Mutating a nanobody against a BsuPI-related putative proteinase inhibitor

The starting design is a 126-residue nanobody that lays its CDR2 along a strand of the target, a BsuPI-related putative proteinase inhibitor from Pallidibacillus thermolactis. All structures and binding effects described here come from prediction, not from laboratory experiments.

Target: MEEQKENLNKSEEKNGSIEKEFVNKKVGSEVAKHFQSLLQIKKEDGNLLLDFTLNNISKEDLTLTFTSGQHYDFLIFNKDNNLIYQWSKGRFFTMGMKDVMLEPGDQLKWSTSWDFENQIGEQVSKDEEYLIEFLVTAQVEPKVSPEELRSKEKYIP

Starting nanobody: EVQLVESGGGLVQPGGSLRLSCAASGRQPRQYNAAWFRQAPGQEREFVAGILGIIDAWLYADSVRGRFTNSRDNSKNTLYLQMNSLRAEDTAVYYCAADSGPGGRTRKFNRAKFYWGQGTLVTVSS

Numbering is sequential along each chain, not an antibody scheme. The binder's Trp58 and Tyr60 pair backbone to backbone with target Lys109 and Gln107, while its Leu52, Ile55 and Leu59 cover a largely hydrophobic patch. From CDR3, Arg105 and Lys108 reach the target's Asp99, Glu103 and Asp106. Each round mutates the baseline, the best design so far.

1. We begin with isoleucine 55 to lysine and arginine 105 to tyrosine. Ile55 packs on target Phe66, His71, Val100 and Leu108, its backbone hydrogen-bonding to His71 and Trp110; Arg105 touches target Met97 and salt-bridges Asp99. Predicted binding falls far behind the baseline's, and no reliable pose emerges. Burying a charge in a greasy patch is a plausible cause, but the two mutations cannot be separated.

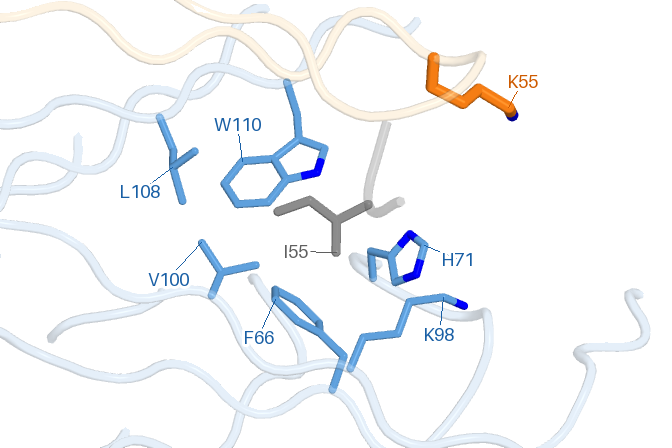
Isoleucine 55 to lysine, superposed near target Phe66, His71, Val100 and Leu108, with the old side chain gray, the new one orange and target residues blue. Throughout, dashed lines are the polar contacts of just the one model drawn; the text counts only contacts that most of the models share.

2. Next come isoleucine 55 to proline, in that same patch, and alanine 57 to leucine, where alanine rests on target Trp110. This binder is predicted to stick less well than the baseline. Pro55 still packs but makes no backbone hydrogen bonds, and Leu57 meets target Leu102 and Leu108. The pose shifts, with binder Trp58 now paired to Gln107, so a slipped strand register may be the cost.

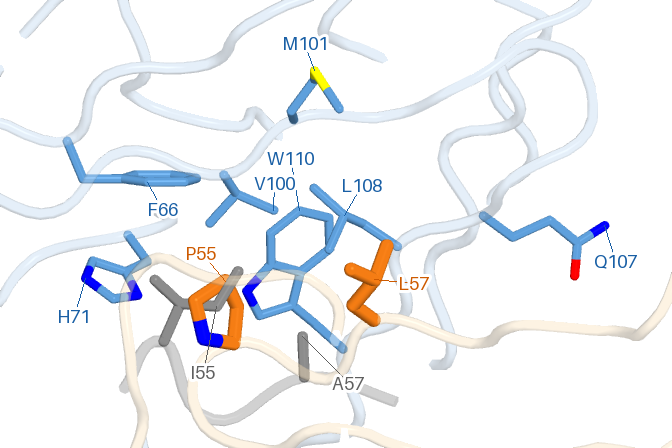
Isoleucine 55 to proline and alanine 57 to leucine, with target Phe66, His71, Leu108 and Trp110.

3. Isoleucine 54 to tryptophan enlarges a CDR2 residue lying against target Lys98. The prediction places it below the baseline. Trp54 keeps that contact and adds a backbone hydrogen bond to target His71, but binder Ile55 loses Val100 and Arg105 loses Met97. The bulky ring probably disturbs its neighbours' fit.

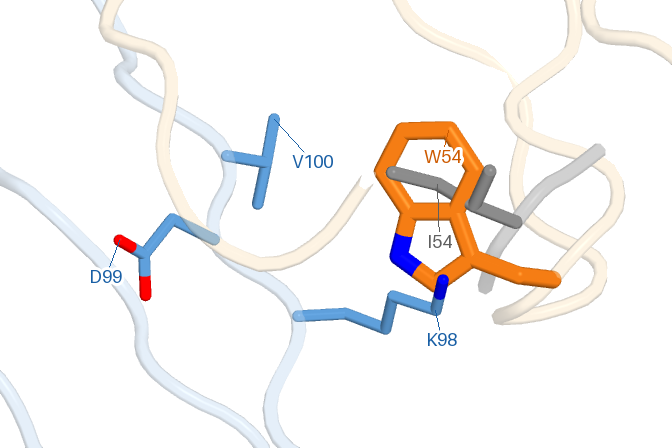
Isoleucine 54 to tryptophan, with target Lys98, Asp99 and Val100.

4. This round combines tryptophan 58 to tyrosine, at the backbone pairing with target Lys109, and arginine 105 to asparagine, at the contact with Met97 and Asp99. Predicted affinity climbs, and both mutations enter the baseline. Tyr58 preserves the pairing, and Asn105 packs on target Met101. Binder Arg107 gains salt bridges to Glu103 and Asp106, while Lys108 gives up Asp106. CDR3 may be better seated, though neither mutation can be credited alone.

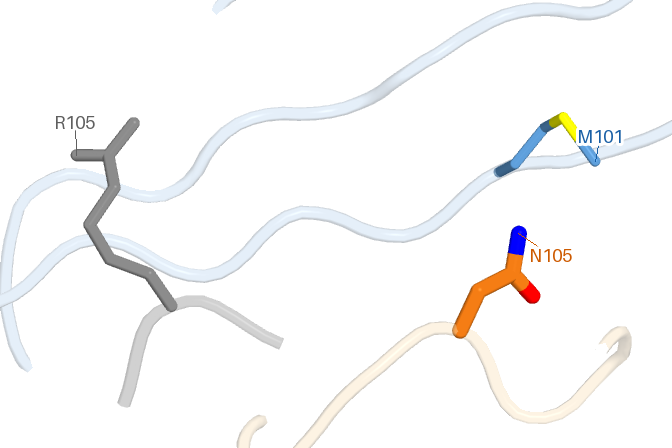
Arginine 105 to asparagine, superposed beside target Met101.

5. Leucine 59 to arginine alters a CDR2 side chain now nestled against target Leu102 and Leu108. It severely impairs predicted binding, leaving no dependable pose. Those leucines presumably need a matching nonpolar partner and have little to offer a charged group.

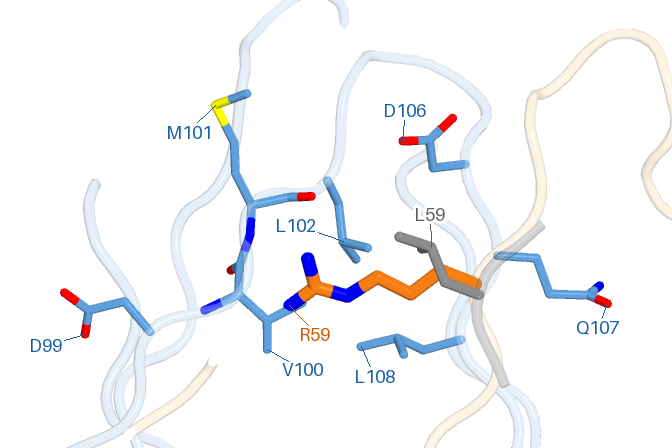
Leucine 59 to arginine, superposed near target Leu102, Asp106 and Leu108.

6. Glycine 104 to phenylalanine changes a CDR3 residue with no consistent target contact. Predicted binding surpasses the baseline's, and the mutation is kept. Phe104 pairs its backbone with target Asp99 and Met101, and binder Pro102 also pairs with Asp99. Binder Thr106 hydrogen-bonds to Glu103, and Arg107 gains contact with Asp61 while losing its Asp106 bridge. Replacing a flexible glycine may help the loop lie as a strand along the target.

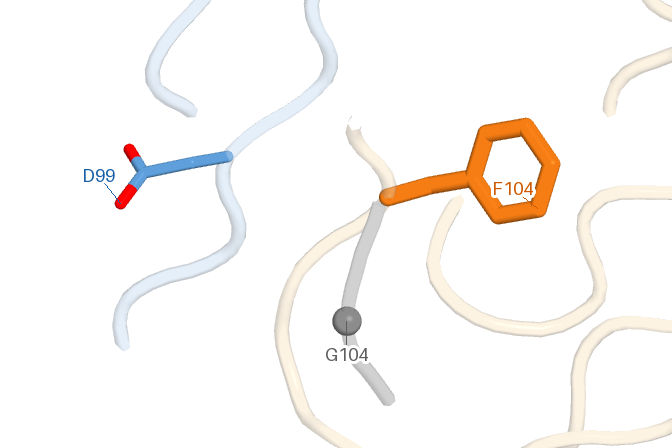
Glycine 104 to phenylalanine, with target Asp99.

7. Isoleucine 55 to proline now comes alone, replacing the residue that covers target Phe66, Val100 and Leu108 and hydrogen-bonds to His71 and Trp110. The binder is expected to hold far less well than the baseline, and cannot be placed with confidence. Proline has no amide hydrogen and a shorter reach, so both hydrogen bonding and packing probably suffer.

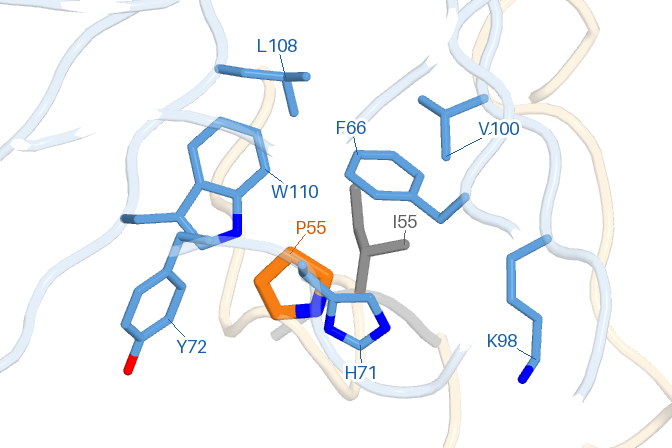
Isoleucine 55 to proline, superposed near target Phe66, His71, Val100 and Trp110.

8. Asparagine 105 to aspartate adds a charge, with little change in shape, to the residue lying on target Met101. The prediction puts it far below the baseline, without a settled pose. Repulsion is the likely reason, since this face of the target carries Asp99, Glu103 and Asp106.

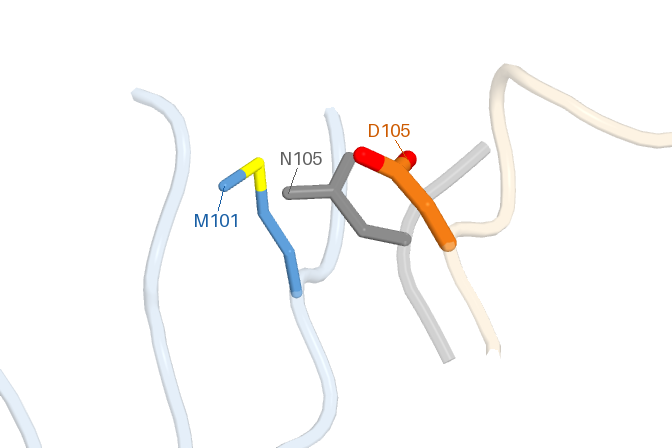
Asparagine 105 to aspartate, with target Met101.

9. Glycine 103 to alanine adds a methyl group where CDR3 just grazes target Asp99. Predicted affinity is preserved, and the baseline stands. Alanine makes the same glancing contact, suggesting that the position has room but gains little from a methyl.

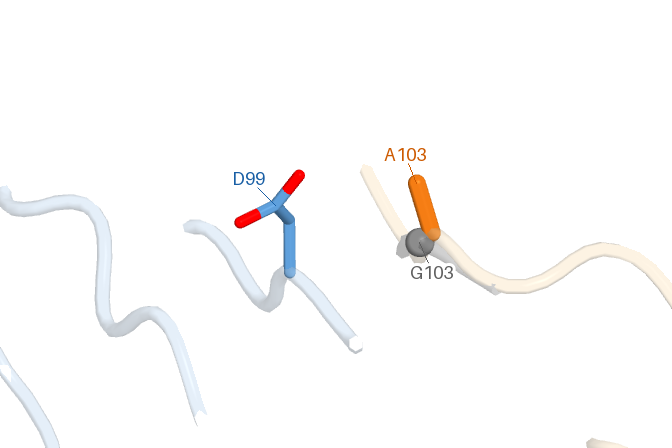
Glycine 103 to alanine, superposed beside target Asp99.

10. Tyrosine 58 to proline falls within CDR2's backbone pairing with target Lys109. It greatly weakens predicted binding, and no convincing pose remains. Tryptophan and tyrosine both support this pairing, whereas proline cannot donate a backbone hydrogen bond and probably distorts the strand.

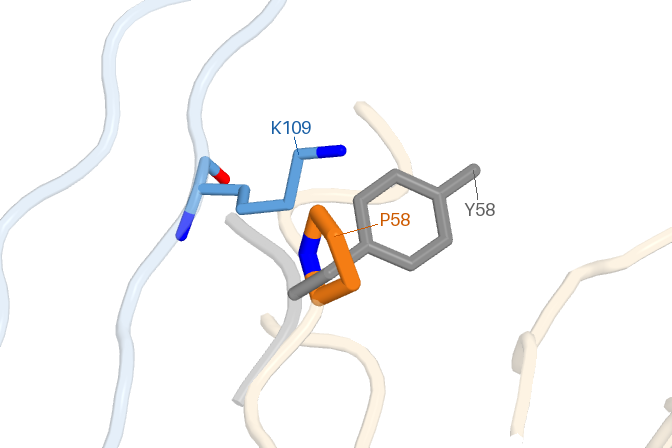
Tyrosine 58 to proline, superposed beside target Lys109.

11. Here glycine 103 to threonine accompanies arginine 107 to glutamine. The glycine skims target Asp99; the arginine packs on Met101 and salt-bridges Asp61 and Glu103. Computed binding resembles that of the baseline, which stays. Thr103 packs on Asp99, while Gln107 loses both bridges but keeps Met101 and hydrogen-bonds to Glu103. Either the charge is dispensable or the threonine compensates.

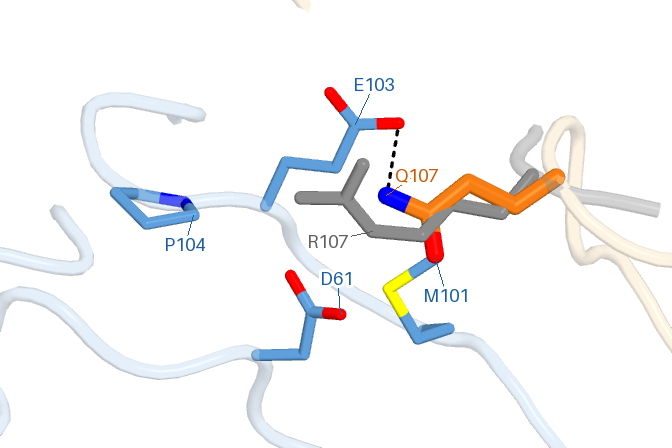
Arginine 107 to glutamine, with target Asp61, Met101 and Glu103.

12. Leucine 59 to threonine puts a smaller, polar residue against target Leu102 and Leu108. The binder is predicted to stick much less well than the baseline, with no trustworthy pose. Taken with the arginine result, this suggests that the position needs leucine's nonpolar bulk, and that being uncharged is not enough.

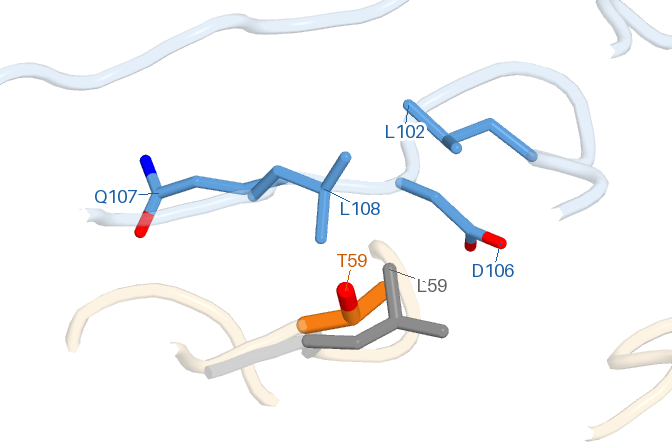
Leucine 59 to threonine, superposed near target Leu102 and Leu108.

13. Threonine 106 to arginine replaces a CDR3 residue that hydrogen-bonds to target Glu103. The prediction places it above the baseline, and it is carried forward. Arg106 salt-bridges both Glu103 and Asp106 of the target, its length and charge apparently suiting this acidic pair. Binder Ile54 also gains a backbone hydrogen bond to Lys98 and Leu59 touches Asp106, although Arg107 stops packing on Asp61.

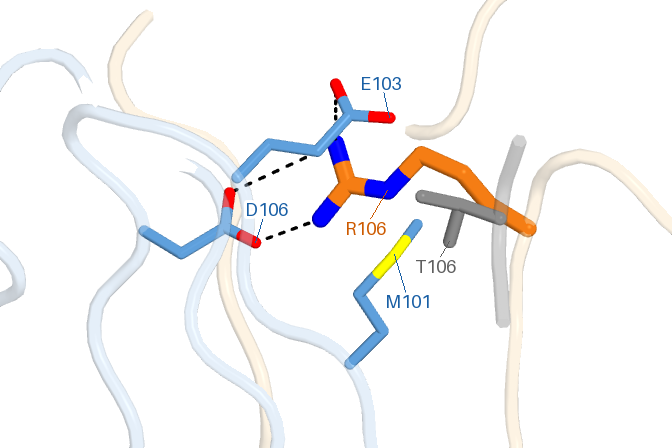
Threonine 106 to arginine, with target Met101, Glu103 and Asp106.

14. Phenylalanine 104 to tyrosine adds a hydroxyl to the residue whose backbone pairs with target Asp99 and Met101. Predicted affinity slips. Tyr104 keeps the pairing and touches target Val100, but binder Ile55 loses Lys98 and Leu59 loses Leu102. The longer, more polar side chain may unsettle CDR2.

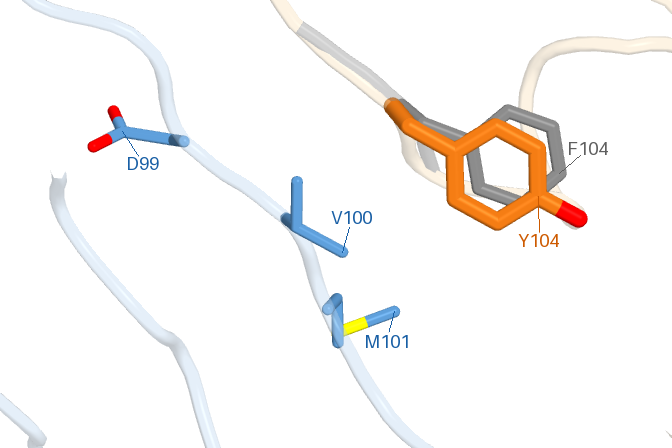
Phenylalanine 104 to tyrosine, with target Asp99, Val100 and Met101.

15. Phenylalanine 104 to leucine tries an aliphatic side chain at the same pairing with target Asp99 and Met101. It sharply reduces predicted binding. The backbone bonds survive, yet binder Ile55, Leu59 and Arg107 lose their packing on Leu108, Leu102 and Met101, respectively. The phenyl ring may brace the surrounding loops, though the contacts do not show how.

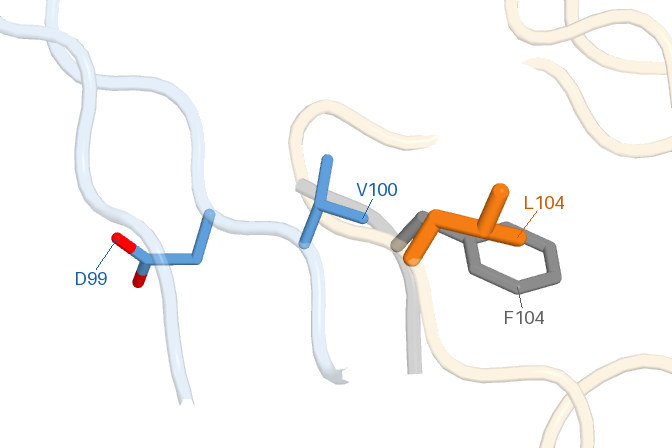
Phenylalanine 104 to leucine, with target Asp99 and Val100.

16. Arginine 107 to lysine keeps the charge on a residue that bridges target Asp61 and Glu103 and lies on Met101. Predicted binding matches the baseline's, so arginine stays. Lys107 retains the packing and the Asp61 bridge but drops the bridge to Glu103, perhaps cheaply because binder Arg106 already engages that residue.

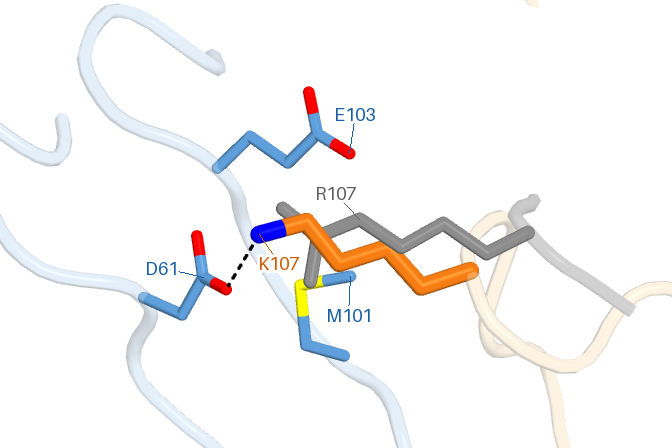
Arginine 107 to lysine, with target Asp61, Met101 and Glu103.

17. Isoleucine 55 to proline returns on the current baseline, where isoleucine touches target Phe66, His71, Lys98, Val100 and Leu108 and retains its backbone bonds. The binder is expected to hold less well. Pro55 touches only target His71 and Tyr72, and binder Ile54 loses Lys98. Even with the remodelled CDR3, proline seems unable to replace isoleucine's packing and hydrogen bonding.

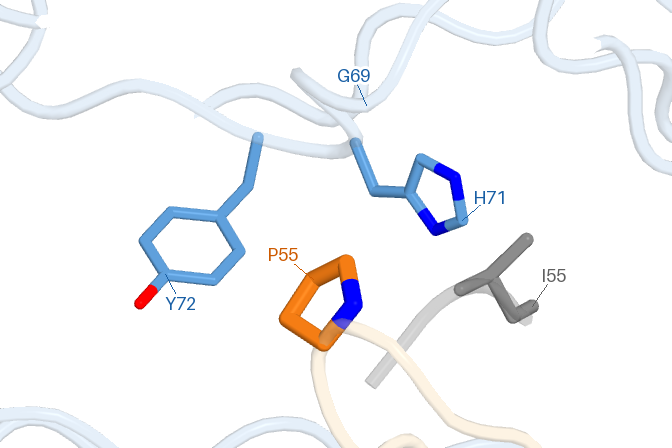
Isoleucine 55 to proline, superposed near target Gly69, His71 and Tyr72.

The best design is the one from round 13, with a confident modelled interface and predicted binding far better than the start's. It carries tryptophan 58 to tyrosine, glycine 104 to phenylalanine, arginine 105 to asparagine and threonine 106 to arginine.

Final nanobody: EVQLVESGGGLVQPGGSLRLSCAASGRQPRQYNAAWFRQAPGQEREFVAGILGIIDAYLYADSVRGRFTNSRDNSKNTLYLQMNSLRAEDTAVYYCAADSGPGFNRRKFNRAKFYWGQGTLVTVSS

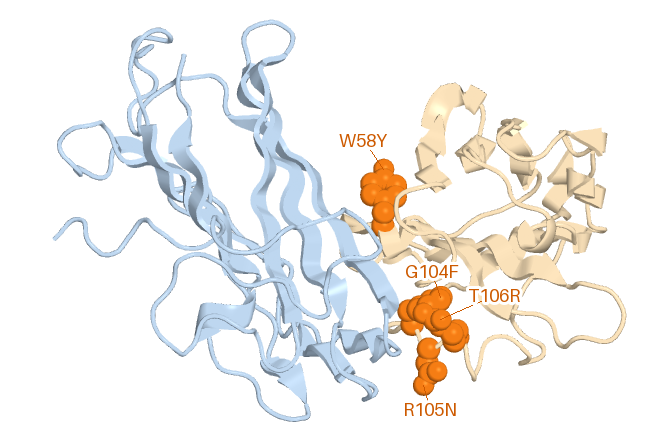
The final complex, with the target pale blue, the binder pale orange and side chains that differ from the start as orange spheres.

The predictions favor a binder that pairs backbone with two target strands: Tyr58 and Tyr60 with Lys109 and Gln107, and Phe104 with Asp99 and Met101. They favor nonpolar side chains alongside, with binder Ile55 on target Phe66, Val100 and Leu108, and Leu59 on Leu102 and Leu108. Phenylalanine does best of the residues tried at binder position 104, and arginine at 106 suits the target's Glu103 and Asp106. Binder positions 103 and 107 look more forgiving, accepting small residues and long polar or basic ones, respectively. The changes to avoid in the binder are proline at 55 or 58, tryptophan at 54, polar or charged replacements at 59, and a negative charge at 105.